Biochemist: The target is an aminoglycoside adenylyltransferase from the Patescibacteria group: MTVNKYTRQLEDLALRIAKAAKESKKDYFIGGGLAIDFFYGQITRNHHDIDFHPILEDTVWWIEWFKSRGYKVTNRLDPKFPETWRVYNFEGEAIIDMWPLQQENGVLLINCEGKYVDAGRYWKETKLVDYKKVDIRIENPQRVLEQKTRHASQSQKYRRVDLHDFKLLGKEPK

The starting nanobody, numbered sequentially along its chain, is: QVQLQESGGGLVQPGGSLRLSCAASGTTFSSALMGWYRQAPGKERELVASINDNGYELYAESVEGRFTISRDNVKNTLYLQMNSLKPEDTAMYYCRDIWSNSWGQGTQVTVSS

Folding the sequences together gives this model.
């Protein structure tokens, strides 16, 4: 599969995020399908956005970081998950899905309807990978696959891109 | 504790062939997700090919149709058959157990007249 220019822009932006986070000593990780590709060490398919998980305390810093680079940042206005944002490029494409998480003793929490609940993710399980000479922190690929399974249960089908990711990692669903 | 040792590299003429081997120990090889990567001088390391425990193969576009990855779960050995070699295939080739993020030391492949 030929990797399109849009996906290459997502790859580049993820690397810039990783560099900025390292320079500013900000904790974060990249989730979703890009995390699997960074773990693998190659972009294996086209992607639609970056799943970005900064630490909650750094949310305003990241919003300003994106805005200072000409991106538009909007709150998702999701009543279930009020502390979530989208980042748009100049073309109006939603390139980042930003879901900040509160870290407490290695457990990651998310604001759900005004209460902080277990996000089902753990800081200790994230991985630091060397990708194109950039240290980038990613969600554990097994956790990413579990999220795709939960999504498919809710939608009653697997997405074509999710089936690719399962096949790549030898974890095809039943 | 995973140990990977590559062999089979060398000097070959354009259009030639080489077969790389990677002997694995300290892992359950039959369930491993294995890959070959390469790094040319001054370039980033890139995936060449991978094979999962079900036999699914993935290839970089630059080598598809010319290279074949395979595994021998009895000998705990990963292979890369490289045919129709080009000068741009010149690189250090590395074996990787992807899940454990374990790397071999590398074997040099040089394609030159």
């Amino acid at each position: 599969m030929t990797v399109n220019k849009y996906t290459r822009q997502l790859e580049d932006l993820a690397l810039r995020i990783a560099k900025a986070a390292k320079e500013s000593k900000k904790d974060y990780f990249i989730g979703g399908g890009l995390a699997i590709d960074f773990f693998y060490g190659q972009i294996t398919r086209n992607h639609h956005d970056i799943d970005f998980h900064p630490i909650l305390e750094d949310t305003v810093w990241w919003i300003e970081w994106f805005k200072s680079r000409g991106y538009k940042v909007t709150n998702r206005l999701d009543p279930k998950f009020p502390e979530t944002w989208r980042v748009y490029n100049f073309e109006g494409e939603a390139i980042i899905d930003m879901w900040p998480l509160q870290q407490e003793n290695g457990v990651l929490l998310i604001n759900c309807e005004g209460k902080y609940v277990d996000a089902g993710r753990y800081w200790k399980e994230t991985k630091l990978v060397d990708y194109k000479k950039v240290d980038i922190r990613i969600e554990n690929p097994q956790r990413v696959l579990e999220q795709k399974t939960r999504h498919a249960s809710q939608s009653q089908k697997y997405r074509r891109v999710d089936l690719h990711d399962f096949k790549l990692l030898g974890k095809e669903p039943k | 504790q995973v140990q990977l040792q590559e062999s089979g590299g060398g000097l070959v003429q354009p259009g030639g062939s080489l077969r790389l081997s990677c002997a694995a120990s300290g892992t359950t090889f039959s369930s491993a997700l294995m890959g070959w990567y390469r790094q040319a001088p001054g370039k980033e390391r890139e995936l060449v090919a991978s094979i999962n425990d079900n036999g699914y193969e993935l290839y970089a576009e630059s080598v598809e149709g010319r290279f074949t990855i395979s595994r021998d779960n009895v000998k705990n050995t990963l292979y890369l058959q490289m045919n129709s070699l080009k000068p741009e295939d010149t690189a250090m080739y590395y074996c990787r157990d992807i899940w454990s993020n374990s790397w071999g030391q590398g074997t040099q492949v040089t394609v030159s007249s």

Structural biologist: All structures and binding outcomes here come from computational prediction, not measurement.

Biochemist: Is the L33V+L58F variant likely to gain or lose affinity?

Structural biologist: Likely to gain, so it becomes the incumbent, our best design so far. In CDR1, Val33 keeps leucine's contact with target Leu169 but gives up Tyr40. In CDR2, Leu58 reaches only target Thr44, whereas Phe58 also covers His164 and Leu168. A broad ring plausibly suits that patch, though this pairing cannot apportion credit.

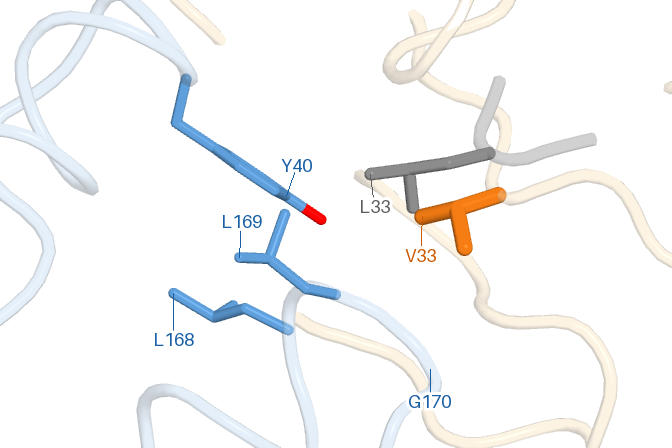
L33V beside target Tyr40, Leu168, Leu169 and Gly170, with the old side chain gray, the new one orange and target residues blue. These views use one predicted model apiece and draw its polar contacts as dashes; the description keeps to bonds found in a majority of the models.

Biochemist: How does V33M+F58Q change binding?

Structural biologist: It is predicted to erode binding severely, and no reliable pose emerges. Methionine may crowd the space beside target Leu169, while polar glutamine replaces the ring lying on Thr44, His164 and Leu168. Either could be responsible.

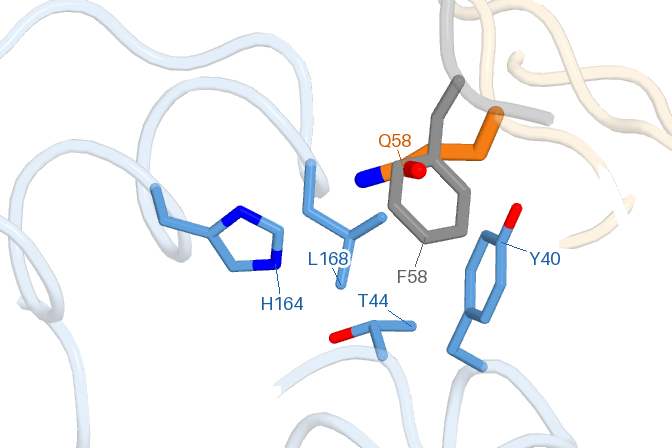
F58Q with target Tyr40, Thr44, His164 and Leu168.

Biochemist: Does S50V affect binding?

Structural biologist: It seems to: predicted binding weakens sharply, with no convincing placement. The binder's Ser50, in CDR2, rests against target Tyr40 and hydrogen-bonds to it. Valine is bulkier and lacks the hydroxyl, so it probably fits poorly there.

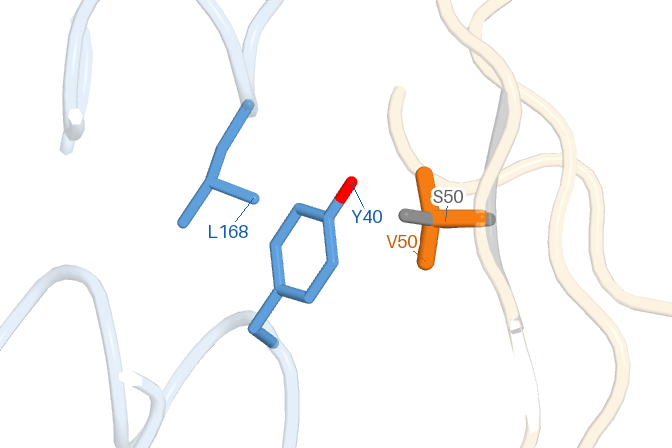
S50V overlaid on the earlier design's pose, near target Tyr40 and Leu168.

Biochemist: Would S50N gain or lose affinity?

Structural biologist: It is likely to lose a great deal, again without a dependable pose. Asparagine can form hydrogen bonds, so polarity alone appears insufficient. I infer that the spot beside target Tyr40 needs serine's small size as well.

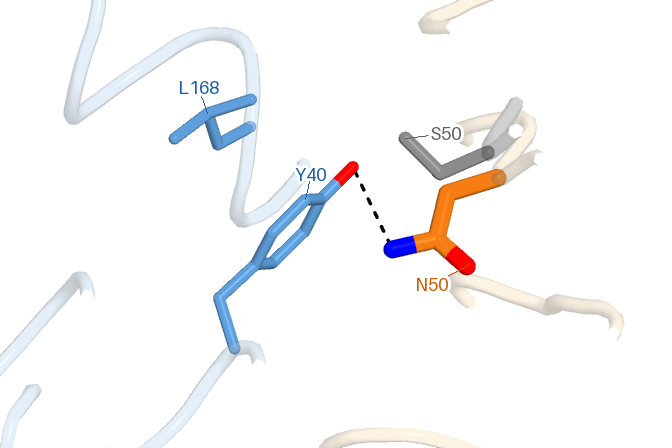
S50N near target Tyr40 and Leu168.

Biochemist: What does I98M do to binding?

Structural biologist: It erodes predicted binding, and the incumbent stays. In CDR3, Ile98 lies against target Phe39 and Tyr40, but methionine retains only Tyr40. The binder's Trp99 also loses Phe39, although its Tyr37 gains packing against Tyr40. Branched isoleucine may support this aromatic patch better than a flexible chain.

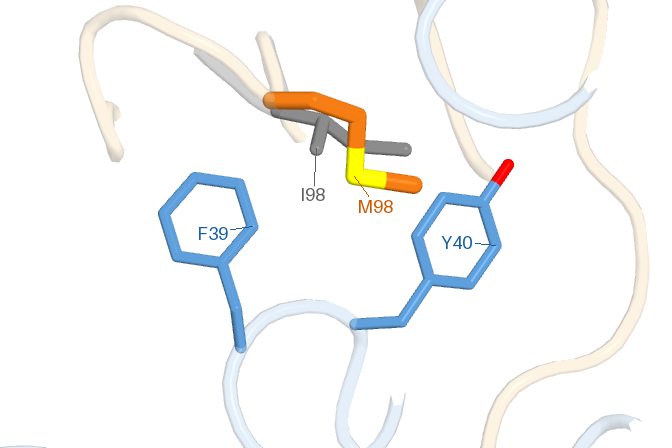
I98M with target Phe39 and Tyr40.

Biochemist: Does D53T+Y56W make a difference?

Structural biologist: It seems to: predicted binding improves, and both CDR2 substitutions carry forward. Thr53 only grazes target Gly170, as aspartate does. The incumbent's Tyr56 leans on target Lys167, while Trp56 spans Lys167 and Leu168. The larger ring may bury more nonpolar surface, but removing the aspartate's charge could also contribute.

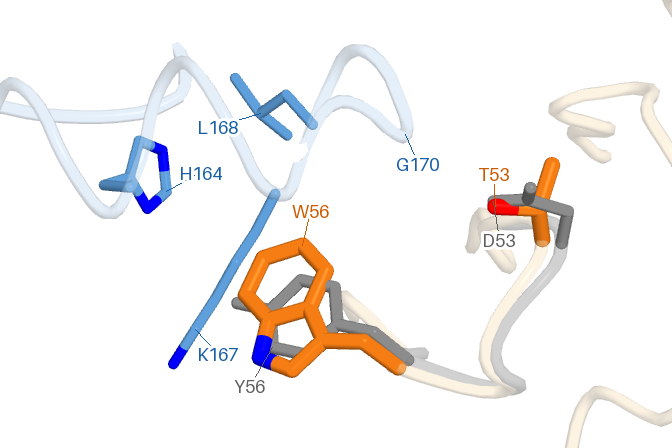
D53T+Y56W with target His164, Lys167, Leu168 and Gly170.

Biochemist: Is N101S likely to gain or lose affinity?

Structural biologist: Likely to gain, making it the new incumbent. In CDR3, Asn101 has no consistent contact with the target, and serine merely brushes its Phe39. The contacts don't explain the gain.

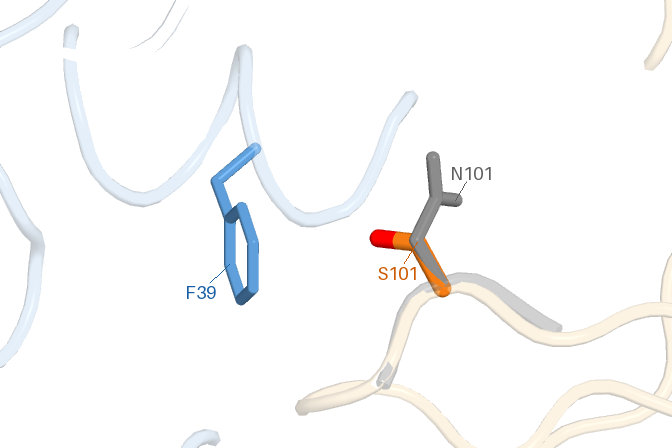
N101S near target Phe39.

Biochemist: How does F58V change binding?

Structural biologist: It is expected to erode binding badly, leaving the pose uncertain. Valine is hydrophobic, but presumably too short to replace the ring across target Thr44, His164 and Leu168.

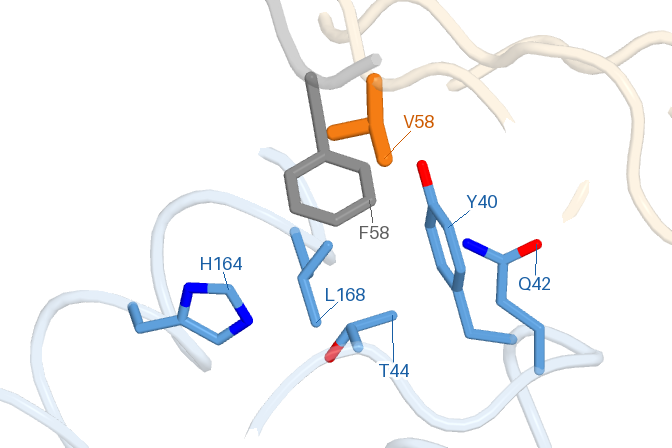
F58V with target Tyr40, Gln42, Thr44, His164 and Leu168.

Biochemist: Does F58L affect it?

Structural biologist: Apparently so: modelled binding weakens greatly. Restoring the original leucine keeps target Thr44 but loses His164 and Leu168. This isolates one substitution from the first variant and suggests that phenylalanine's reach matters.

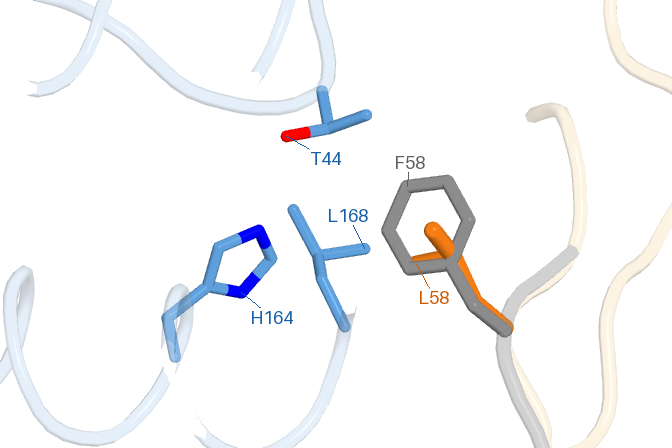
F58L with target Thr44, His164 and Leu168.

Biochemist: Should N52D gain or lose affinity?

Structural biologist: It is predicted to lose heavily, with no trustworthy pose. In CDR2, Asn52 sits against target Gly170 and hydrogen-bonds to the backbone of Lys167. Its amide probably donates to the carbonyl there. Aspartate has a similar shape, but is charged and cannot donate that bond.

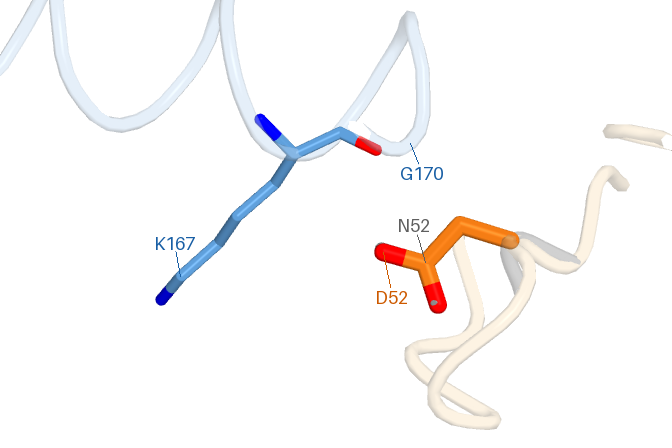
N52D overlaid on the earlier design's pose, near target Lys167 and Gly170.

Biochemist: What does F58M+I98L do?

Structural biologist: It erodes predicted binding substantially. Met58 keeps target Thr44 and picks up Tyr40, but abandons His164 and Leu168. Leu98 contacts target Phe39 and Tyr40, where isoleucine in this incumbent reaches only Tyr40. Framework hydrogen bonds also disappear: binder Leu47's backbone bond with target Gln42, and binder Glu61's with target Thr2. Losing the ring fits the other results at position 58, though Leu98 may share the blame.

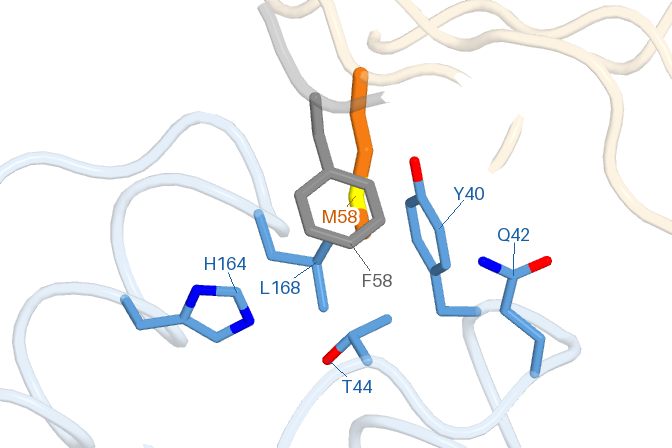
F58M with target Tyr40, Gln42, Thr44, His164 and Leu168.

Biochemist: Does T53N affect binding?

Structural biologist: It seems to: computed binding improves, and this becomes the incumbent. Where threonine skims target Gly170, Asn53 settles against it and hydrogen-bonds to its backbone. Glycine leaves the main chain accessible, and the amide probably has a reach and bonding pattern that threonine and aspartate lack.

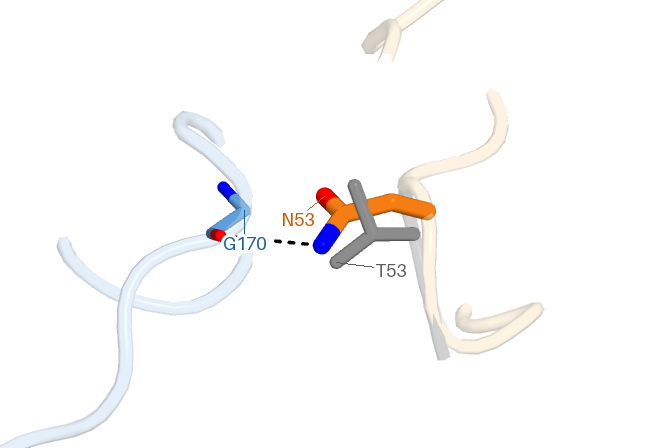
T53N beside target Gly170.

Biochemist: Is V33L likely to gain or lose affinity?

Structural biologist: Likely to lose, by a wide margin. Leucine still contacts target Leu169, but the binder's Asn53 loses both its hydrogen bond and its packing with Gly170, and its Trp99 loses target Gln42's more distant counterpart in sequence, Gln142. The extra bulk may push neighbouring loops out of position, which would suit the earlier methionine result too.

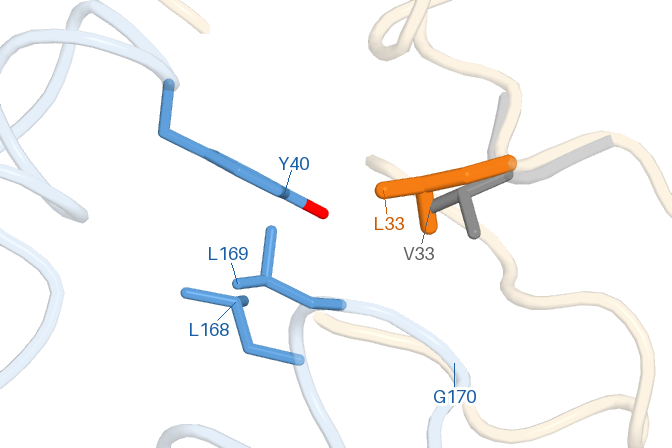
V33L with target Tyr40, Leu168, Leu169 and Gly170.

Biochemist: How does V33L+I98F change binding?

Structural biologist: It is predicted to erode binding severely, and no credible pose remains. Both side chains grow, one beside target Leu169 and the other against Phe39 and Tyr40. Since V33L alone is so costly, this says little about Phe98 except that it offers no rescue.

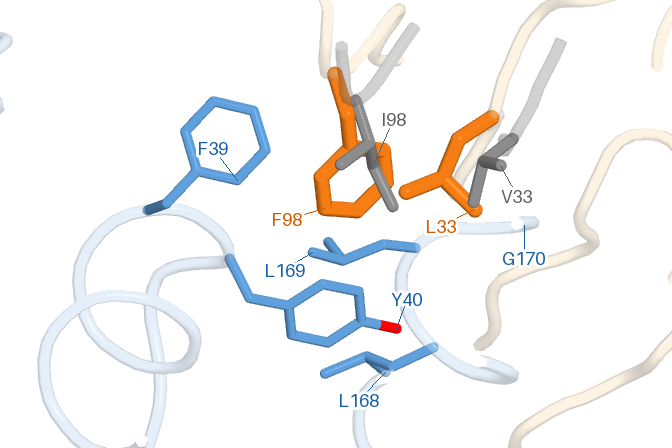
V33L+I98F with target Phe39, Tyr40, Leu168, Leu169 and Gly170.

Biochemist: Does N52V affect binding?

Structural biologist: It seems to: predicted binding weakens drastically, so the incumbent stands. Valine still touches target Gly170 but cannot hydrogen-bond to Lys167's backbone. The binder's Val33 also loses target Leu169, and its Asn53 loses its hold on Gly170. Together with the aspartate result, this suggests that Asn52's amide anchors the surrounding contacts.

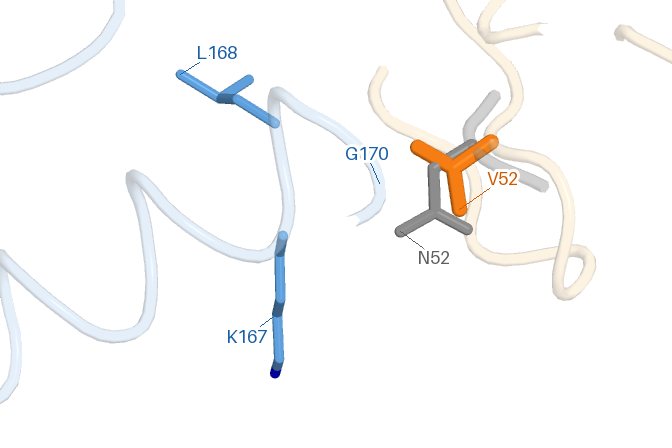
N52V with target Lys167, Leu168 and Gly170.

Biochemist: Which design comes out best overall?

Structural biologist: The one carrying L33V+D53N+Y56W+L58F+N101S relative to the start: QVQLQESGGGLVQPGGSLRLSCAASGTTFSSAVMGWYRQAPGKERELVASINNNGWEFYAESVEGRFTISRDNVKNTLYLQMNSLKPEDTAMYYCRDIWSSSWGQGTQVTVSS

It is predicted to bind far better than the starting nanobody, with a confidently modelled interface.

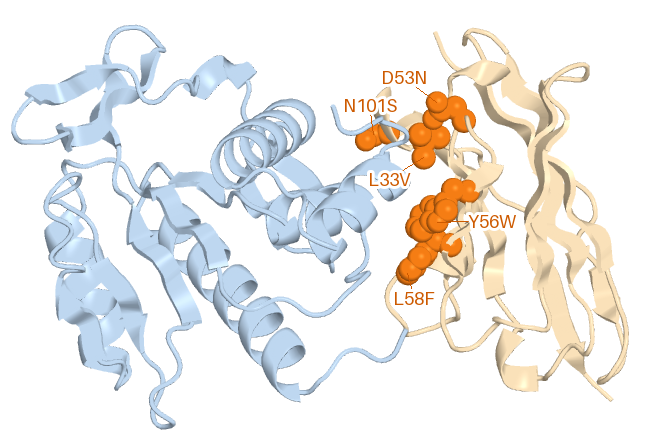
The final complex, with the target pale blue, the binder pale orange and side chains that differ from the start as orange spheres.

Biochemist: What does this target want from a binder?

Structural biologist: The predictions favor broad aromatic side chains on its helical surface: binder Phe58 across target Thr44, His164 and Leu168, and probably Trp56 on Lys167 and Leu168. Binder Trp99, never varied, covers target Phe39, Pro141, Gln142, Leu169 and Lys171.

They also favor hydrogen bonds to exposed backbone. Binder Asn52 and Asn53 engage target Lys167 and Gly170, while the unvaried Tyr37 engages Tyr40, and Arg96 both Phe39 and Tyr40.

Between these, compact residues fare best: binder Val33 against target Leu169, Ser50 against Tyr40, and Ile98 against Phe39 and Tyr40. Serine is preferred at binder position 101, for unclear reasons. The predictions argue against enlarging positions 33 or 50, replacing the amide at 52, putting methionine at 98, or giving up the ring at 58.